User: The target is a DUF4365 domain-containing protein from Mycobacteriales.

Target sequence: MAEAASLPLTDQIGRFGVFYVRSLLAQAGVAHSETSGGEDHLAVDVFVNFPSGACVVQVKAGTKARNKDGSITVPVNEDWKTKWAANALPVYLVYVHLEKAPPPDWIGHENLQTVVHAKALWAQVNHVSGTSVGLPRHNQLTADTFALWAEAFDDPVAWGRAAIA

Starting binder: SLSKEEQAIIKDLIRRIVKYINNGRVLGFTEKDKALAKANIAEIRSIIKKYPDDKMAQRFAELTDEFEAILNQ

Co-folded model of the target and the binder:
């Protein structure tokens, strides 16, 4: 029987996660681009441009269970840590948590609205010292987050306060 | 007033402290990481104490107080 789909599930999850982040960037009106295939050495998926600076984003996605307090722990390897530490721009790790595991359920098409069954948490990863990164529950990625990330260039106090709220 | 160089140093120190706090809240605080974060706070404080009337220095002082309160709980 012919199928339209050709991606393995793991690739499908990764692509959905990147597009979820890019949809939030689009909602926020923030200029960005996806990294090309020839730039795999950077260990980042998205370049984000602000009027006052720039940052880069590594996207992970999956159905990983949240910790008891609502946070997510993401294991990281030494190769990623080395590449992130060498980056002159702020590097953010984003985990896109898929609330429903089967791909047909990732987006619900309801009578009056469409619902994306995903939420994302973030943390800055330029200086990871261990084998895991903790993504606090209060670091939810929304369209409003990018103004905060931009503040790192203009208002580091506001950034620092919000990043640990 | 704070120089551009001093502000850049403080910005990097803030990023480091935020990393320790966020990881500690999720992974558990260690005494080593608390000490490293407090050393970074002390470094910020040593810079900003030179400028007691600088408004940005005062804002950095308030932020370091908030960071330290989290580390002491």
């Amino acid at each position: 029987m012919a199928e339209a789909a050709s991606l393995p599930l793991t690739d499908q999850i990764g692509r959905f996660g990147v597009f979820y982040v890019r949809s939030l960037l689009a909602q926020a009106g923030v200029a960005h681009s996806e990294t090309s295939g020839g730039e795999d050495h950077l260990a980042v998926d998205v370049f984000v441009n602000f009027p006052s600076g720039a940052c880069v984003v590594q996207v992970k996605a999956g159905t990983k269970a949240r910790n008891k307090d609502g946070s997510i722990t993401v294991p990281v390897n030494e190769d990623w840590k080395t590449k992130w530490a060498a980056n002159a721009l702020p590097v953010y790790l984003v985990y896109v948590h898929l609330e429903k595991a089967p791909p047909p359920d990732w987006i619900g098409h309801e009578n009056l609205q469409t619902v994306v069954h995903a939420k994302a948490l973030w943390a800055q990863v330029n200086h990871v010292s261990g084998t895991s990164v903790g993504l606090p529950r209060h670091n939810q990625l929304t369209a409003d987050t990018f103004a905060l990330w931009a503040e790192a260039f203009d208002d580091p106090v506001a950034w620092g306060r919000a990043a640990i709220a | 007033s704070l120089s551009k160089e001093e502000q850049a140093i403080i910005k990097d120190l803030i990023r480091r402290i935020v990393k320790y706090i966020n990881n500690g809240r999720v992974l558990g605080f260690t005494e080593k990481d608390k000490a490293l974060a407090k050393a970074n706070i002390a470094e910020i404080r040593s810079i900003i104490k030179k400028y007691p009337d600088d408004k940005m220095a005062q804002r950095f002082a308030e932020l370091t107080d908030e960071f330290e309160a989290i580390l002491n709980q």

All structures and binding outcomes here are computed, not measured.

The first step is R59M. In the binder's third helix, R59 forms a salt bridge with target D155, rests on V157 and sits near the like-charged R161. What happens?

Reply: Predicted binding is weaker, and no reliable bound arrangement emerges. Methionine cannot form the salt bridge, which probably matters more than relieving repulsion. The starting binder remains the reference, the design each replacement builds on.

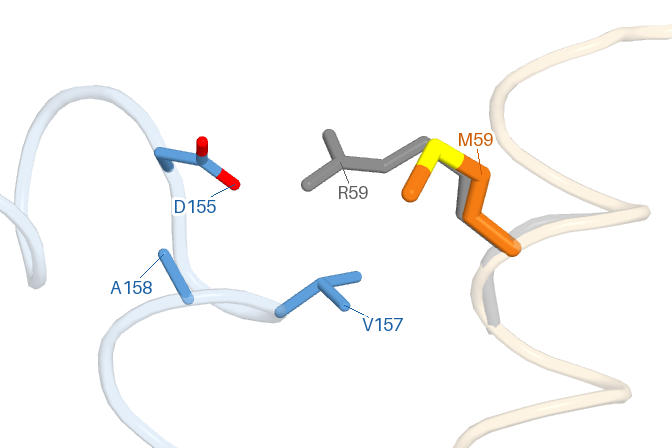
R59M overlaid on the reference pose, with the old side chain gray, the new one orange, and target D155, V157 and A158 blue. These views use one predicted model apiece and draw its polar contacts as dashes; only those that persist from model to model count as bonds in the text.

User: What about R59W at the same spot?

Reply: Computed binding goes down, again without a dependable pose. A large ring apparently cannot substitute for the charge pair either.

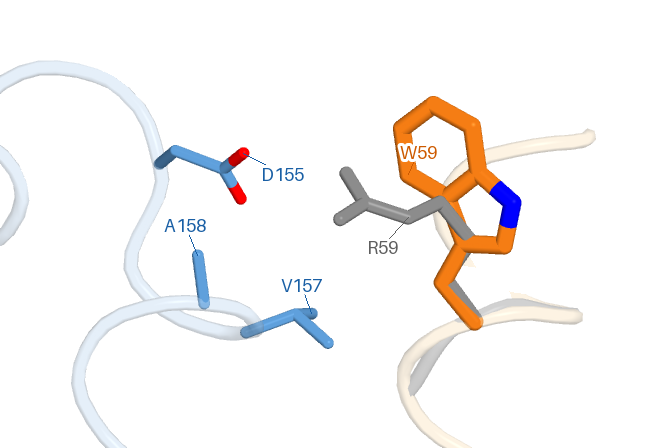
R59W overlaid on the reference pose beside target D155, V157 and A158.

User: In the first helix, binder R15 lies against target Q124 and W159. How does R15M fare?

Reply: Predicted affinity is higher, and this becomes the reference. M15 keeps both neighbours, suggesting that the site suits a flexible nonpolar chain and needs no charge.

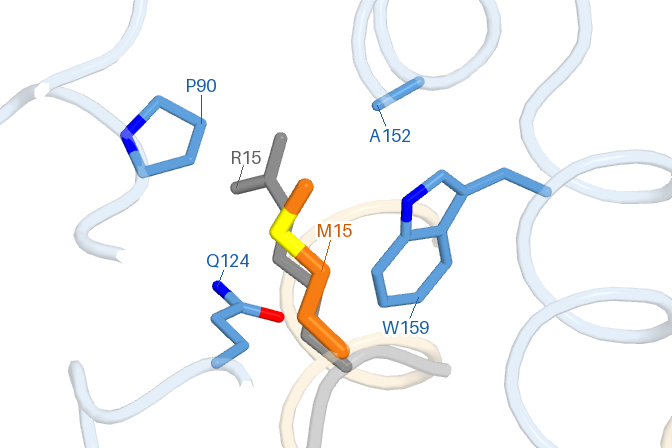
R15M with target P90, Q124, A152 and W159.

User: Binder L63, in the third helix, touches target V157 and R161. What does L63Y do?

Reply: The variant is predicted to bind much more weakly and is set aside. Its placement is uncertain, so contacts cannot show whether the ring or its hydroxyl is responsible.

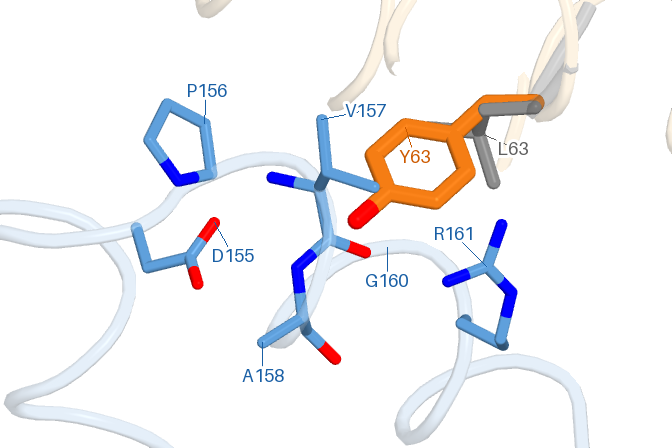
L63Y overlaid on the reference pose near target V157, G160 and R161.

User: And L63F?

Reply: Predicted binding is about the same, so L63 stays. F63 touches target V157, while the R161 contact passes to binder F67. Since a ring is tolerated, tyrosine's problem is probably its hydroxyl, which is costly to bury without a partner.

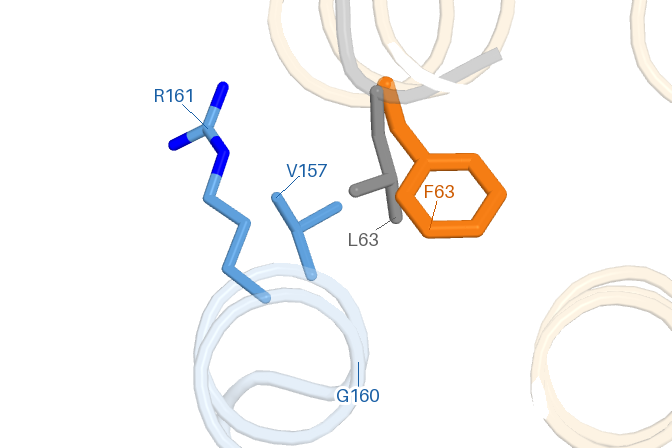
L63F with target V157, G160 and R161.

User: Next come I21V and D33L together. Binder I21, in the first helix, meets target I164, while D33, in the second, has no stable contact. What follows?

Reply: Computed binding drops sharply, with no trustworthy pose, and neither is kept. Valine may fall short of target I164, or leucine may suit an exposed position poorly; this step cannot separate the two.

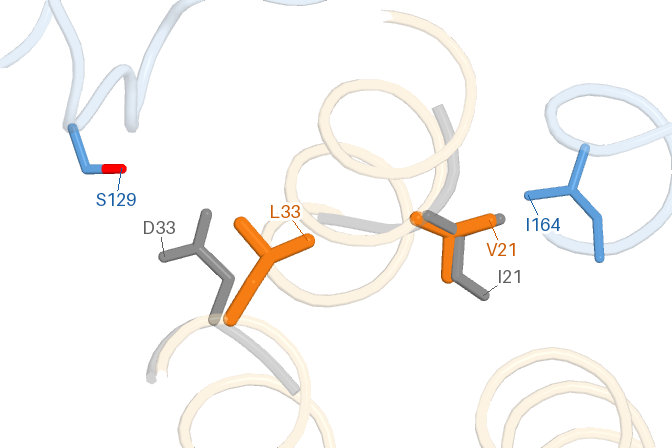
I21V and D33L overlaid on the reference pose with target S129 and I164.

User: Binder K11, in the first helix, leans on target P156. What comes of K11R?

Reply: Predicted binding is much stronger, making this the reference. R11 reaches target A152 and F153 as well as P156, perhaps because its flat guanidinium group offers more packing surface. Elsewhere, binder M15 gains target P90, and binder R16 and D33 hydrogen-bond to target H127 and S129, respectively. Binder D12 loses its bond to H127, and binder L63 leaves target R161.

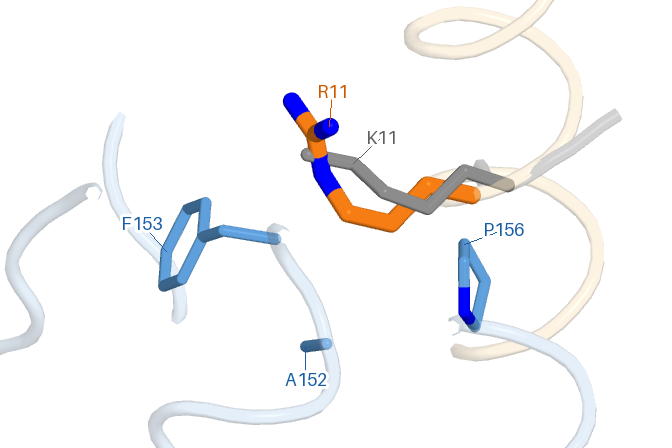
K11R with target A152, F153 and P156.

User: In that helix, binder I14 contacts target P156 and W159, and binder M15 contacts target P90, Q124 and W159. What about I14V with M15Q?

Reply: Predicted affinity is lower, so both are dropped. V14 loses P156, and Q15 loses P90 while gaining a hydrogen bond to Q124. Binder R11 also slips off target F153. Reduced nonpolar packing plausibly outweighs the new bond, though neither replacement can be blamed alone.

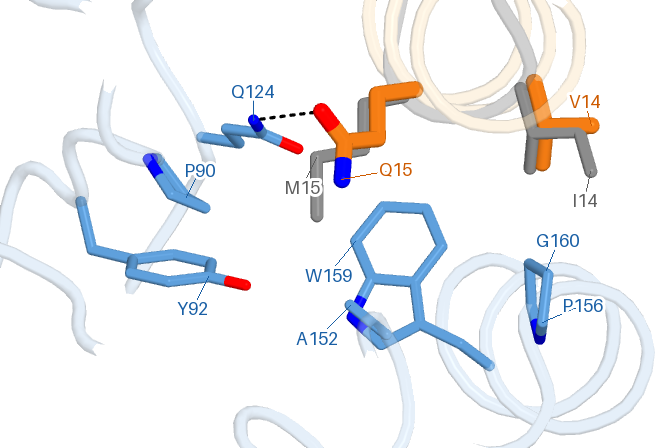
I14V and M15Q with target P90, Q124, P156 and W159.

User: Binder K19, in the first helix, hydrogen-bonds to the backbone of target H127 and touches H127 and V128. Binder Q58, in the third, has no lasting contact. How do K19G and Q58K do together?

Reply: Computed binding goes up substantially, and both enter the reference. G19 only grazes target Q124, K58 finds no steady partner, and binder L27 gains target G134. The contacts do not readily explain so large a gain. Removing the lysine might let the helix settle against the target, but Q58K could also contribute.

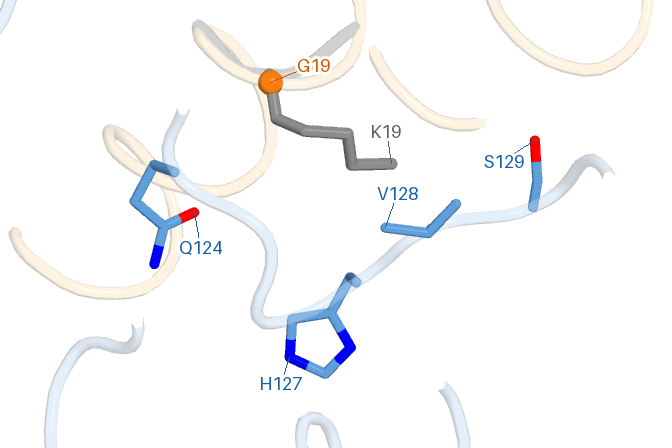
K19G with target Q124, H127, V128 and S129.

User: The neighbouring binder residue, Y20, just brushes target H127 and S129. What does Y20F give?

Reply: Predicted affinity hardly moves, and Y20 stays. F20 skims the same residues, while binder L27 loses target G134. The hydroxyl seems to add little.

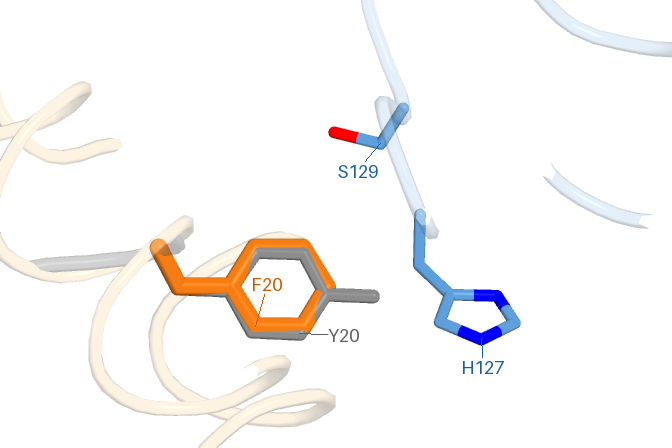
Y20F with target H127 and S129.

User: Binder L27, late in the first helix, covers target T73, S132 and G134. What about L27T?

Reply: Computed binding is essentially level, leaving the reference as it is. T27 makes only glancing contact with those residues, so close packing on this rather polar strand surface appears dispensable.

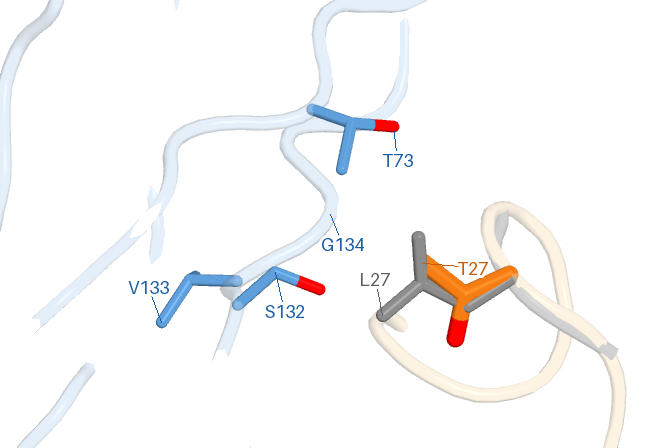
L27T with target T73, S132, V133 and G134.

User: Back at binder I14, against target P156 and W159, what does I14R do?

Reply: Predicted binding is far weaker, no convincing complex forms, and I14 is retained. Arginine probably forces a long, charged side chain into a nonpolar patch.

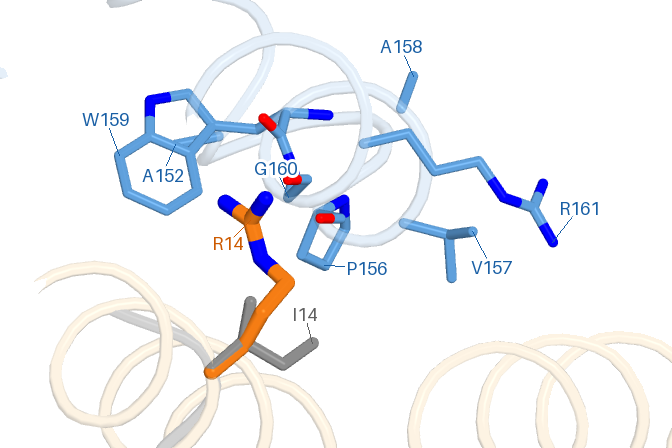
I14R overlaid on the reference pose near target P156, W159 and G160.

User: The next step pairs L27F with L36V. Binder L27 lies on target T73, S132 and G134, and binder L36, in the second helix, faintly contacts target S129. What is the result?

Reply: The pair is predicted to bind much more weakly and is discarded. F27 keeps those neighbours and adds target V133, while V36 has no persistent contact. That does not explain the loss. The ring may fit awkwardly, or valine, a poorer helix former, may unsettle the second helix.

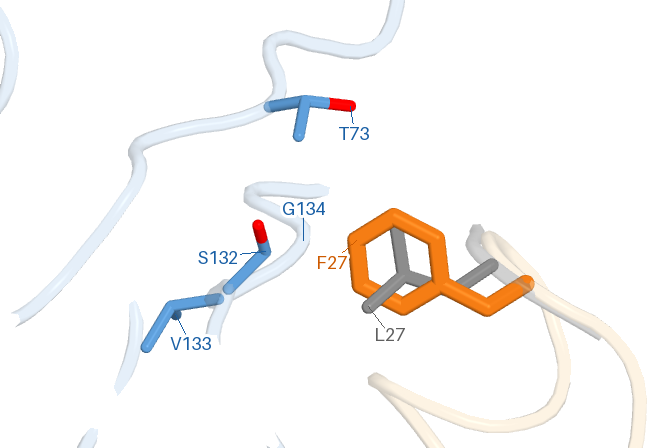
L27F with target T73, S132, V133 and G134.

User: Binder R11 spans target A152, F153 and P156. What happens with R11K in the present reference?

Reply: Computed binding goes down, so R11 stays. Lysine touches only P156, and binder R16 loses its hydrogen bond to target H127. This supports the idea that arginine's broader reach matters.

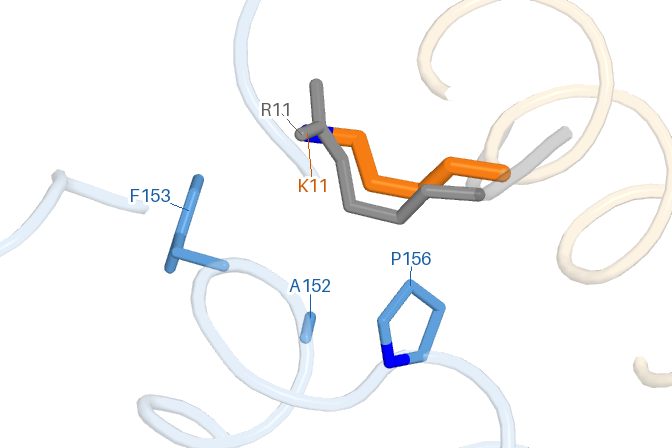
R11K with target A152, F153 and P156.

User: Binder V26, in the first helix, sits on target S71, G134 and P136. How about V26I?

Reply: There is little change in predicted affinity, and V26 remains. I26 adds target L135, while binder L27 loses target G134, possibly an even trade.

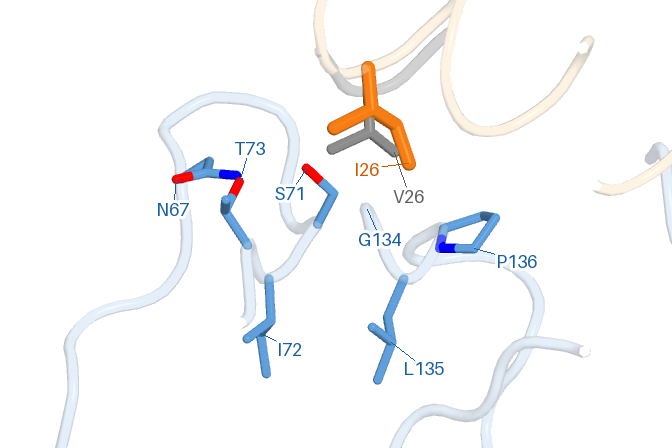
V26I with target S71, G134, L135 and P136.

User: A turn earlier, binder N22 touches target P136 and I164 and hydrogen-bonds to the backbone of A163. What does N22L do?

Reply: It is predicted to bind more weakly and is not kept. L22 still meets P136 and I164, but its side chain cannot hydrogen-bond, and binder V18 loses target A163. The missing backbone bond is the likely cost.

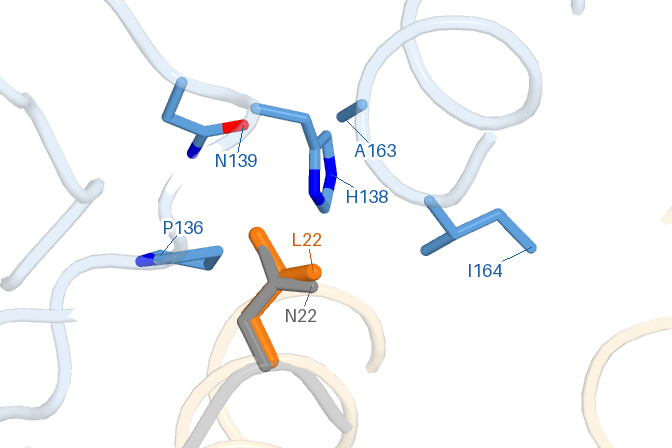
N22L with target P136, A163 and I164.

User: Which design comes out best overall?

Reply: The one carrying K11R, R15M, K19G and Q58K. Its predicted binding is far stronger than the starting binder's, and its interface is modelled with confidence.

Final binder: SLSKEEQAIIRDLIMRIVGYINNGRVLGFTEKDKALAKANIAEIRSIIKKYPDDKMAKRFAELTDEFEAILNQ

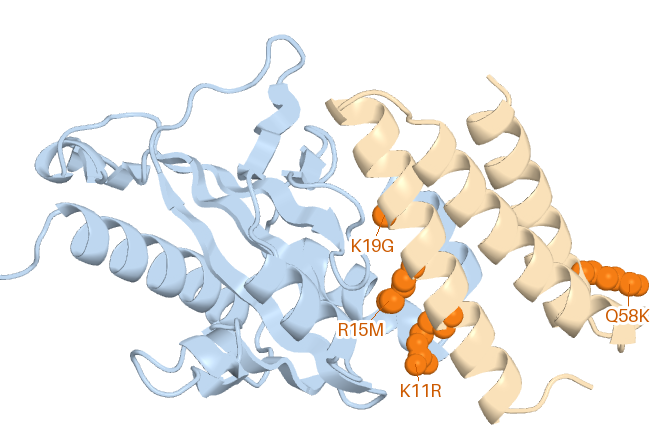
The whole final complex, with the target pale blue, the binder pale orange and side chains that differ from the start as orange spheres.

User: What does this target want from a binder?

Reply: The predictions favor nonpolar packing around target P156, V157, W159 and I164, supplied by binder I14, M15, V18, I21, F60, L63 and F67. Around that core, they favor arginine at binder position 11 for reach, arginine at 59 to pair with target D155, and asparagine at 22 to bond to the target backbone. G19 and K58 are favored as a pair. Binder R16, N23, R25 and D33 add hydrogen bonds, and binder E62 and E66 pair with target R161, though none is tested alone.

Binder positions 20, 26 and 27 tolerate phenylalanine, isoleucine and threonine, respectively, and 63 accepts phenylalanine. The predictions argue against arginine at 14, tyrosine at 63, nonpolar replacements at 22 or 59, and the combinations I14V with M15Q, I21V with D33L, and L27F with L36V.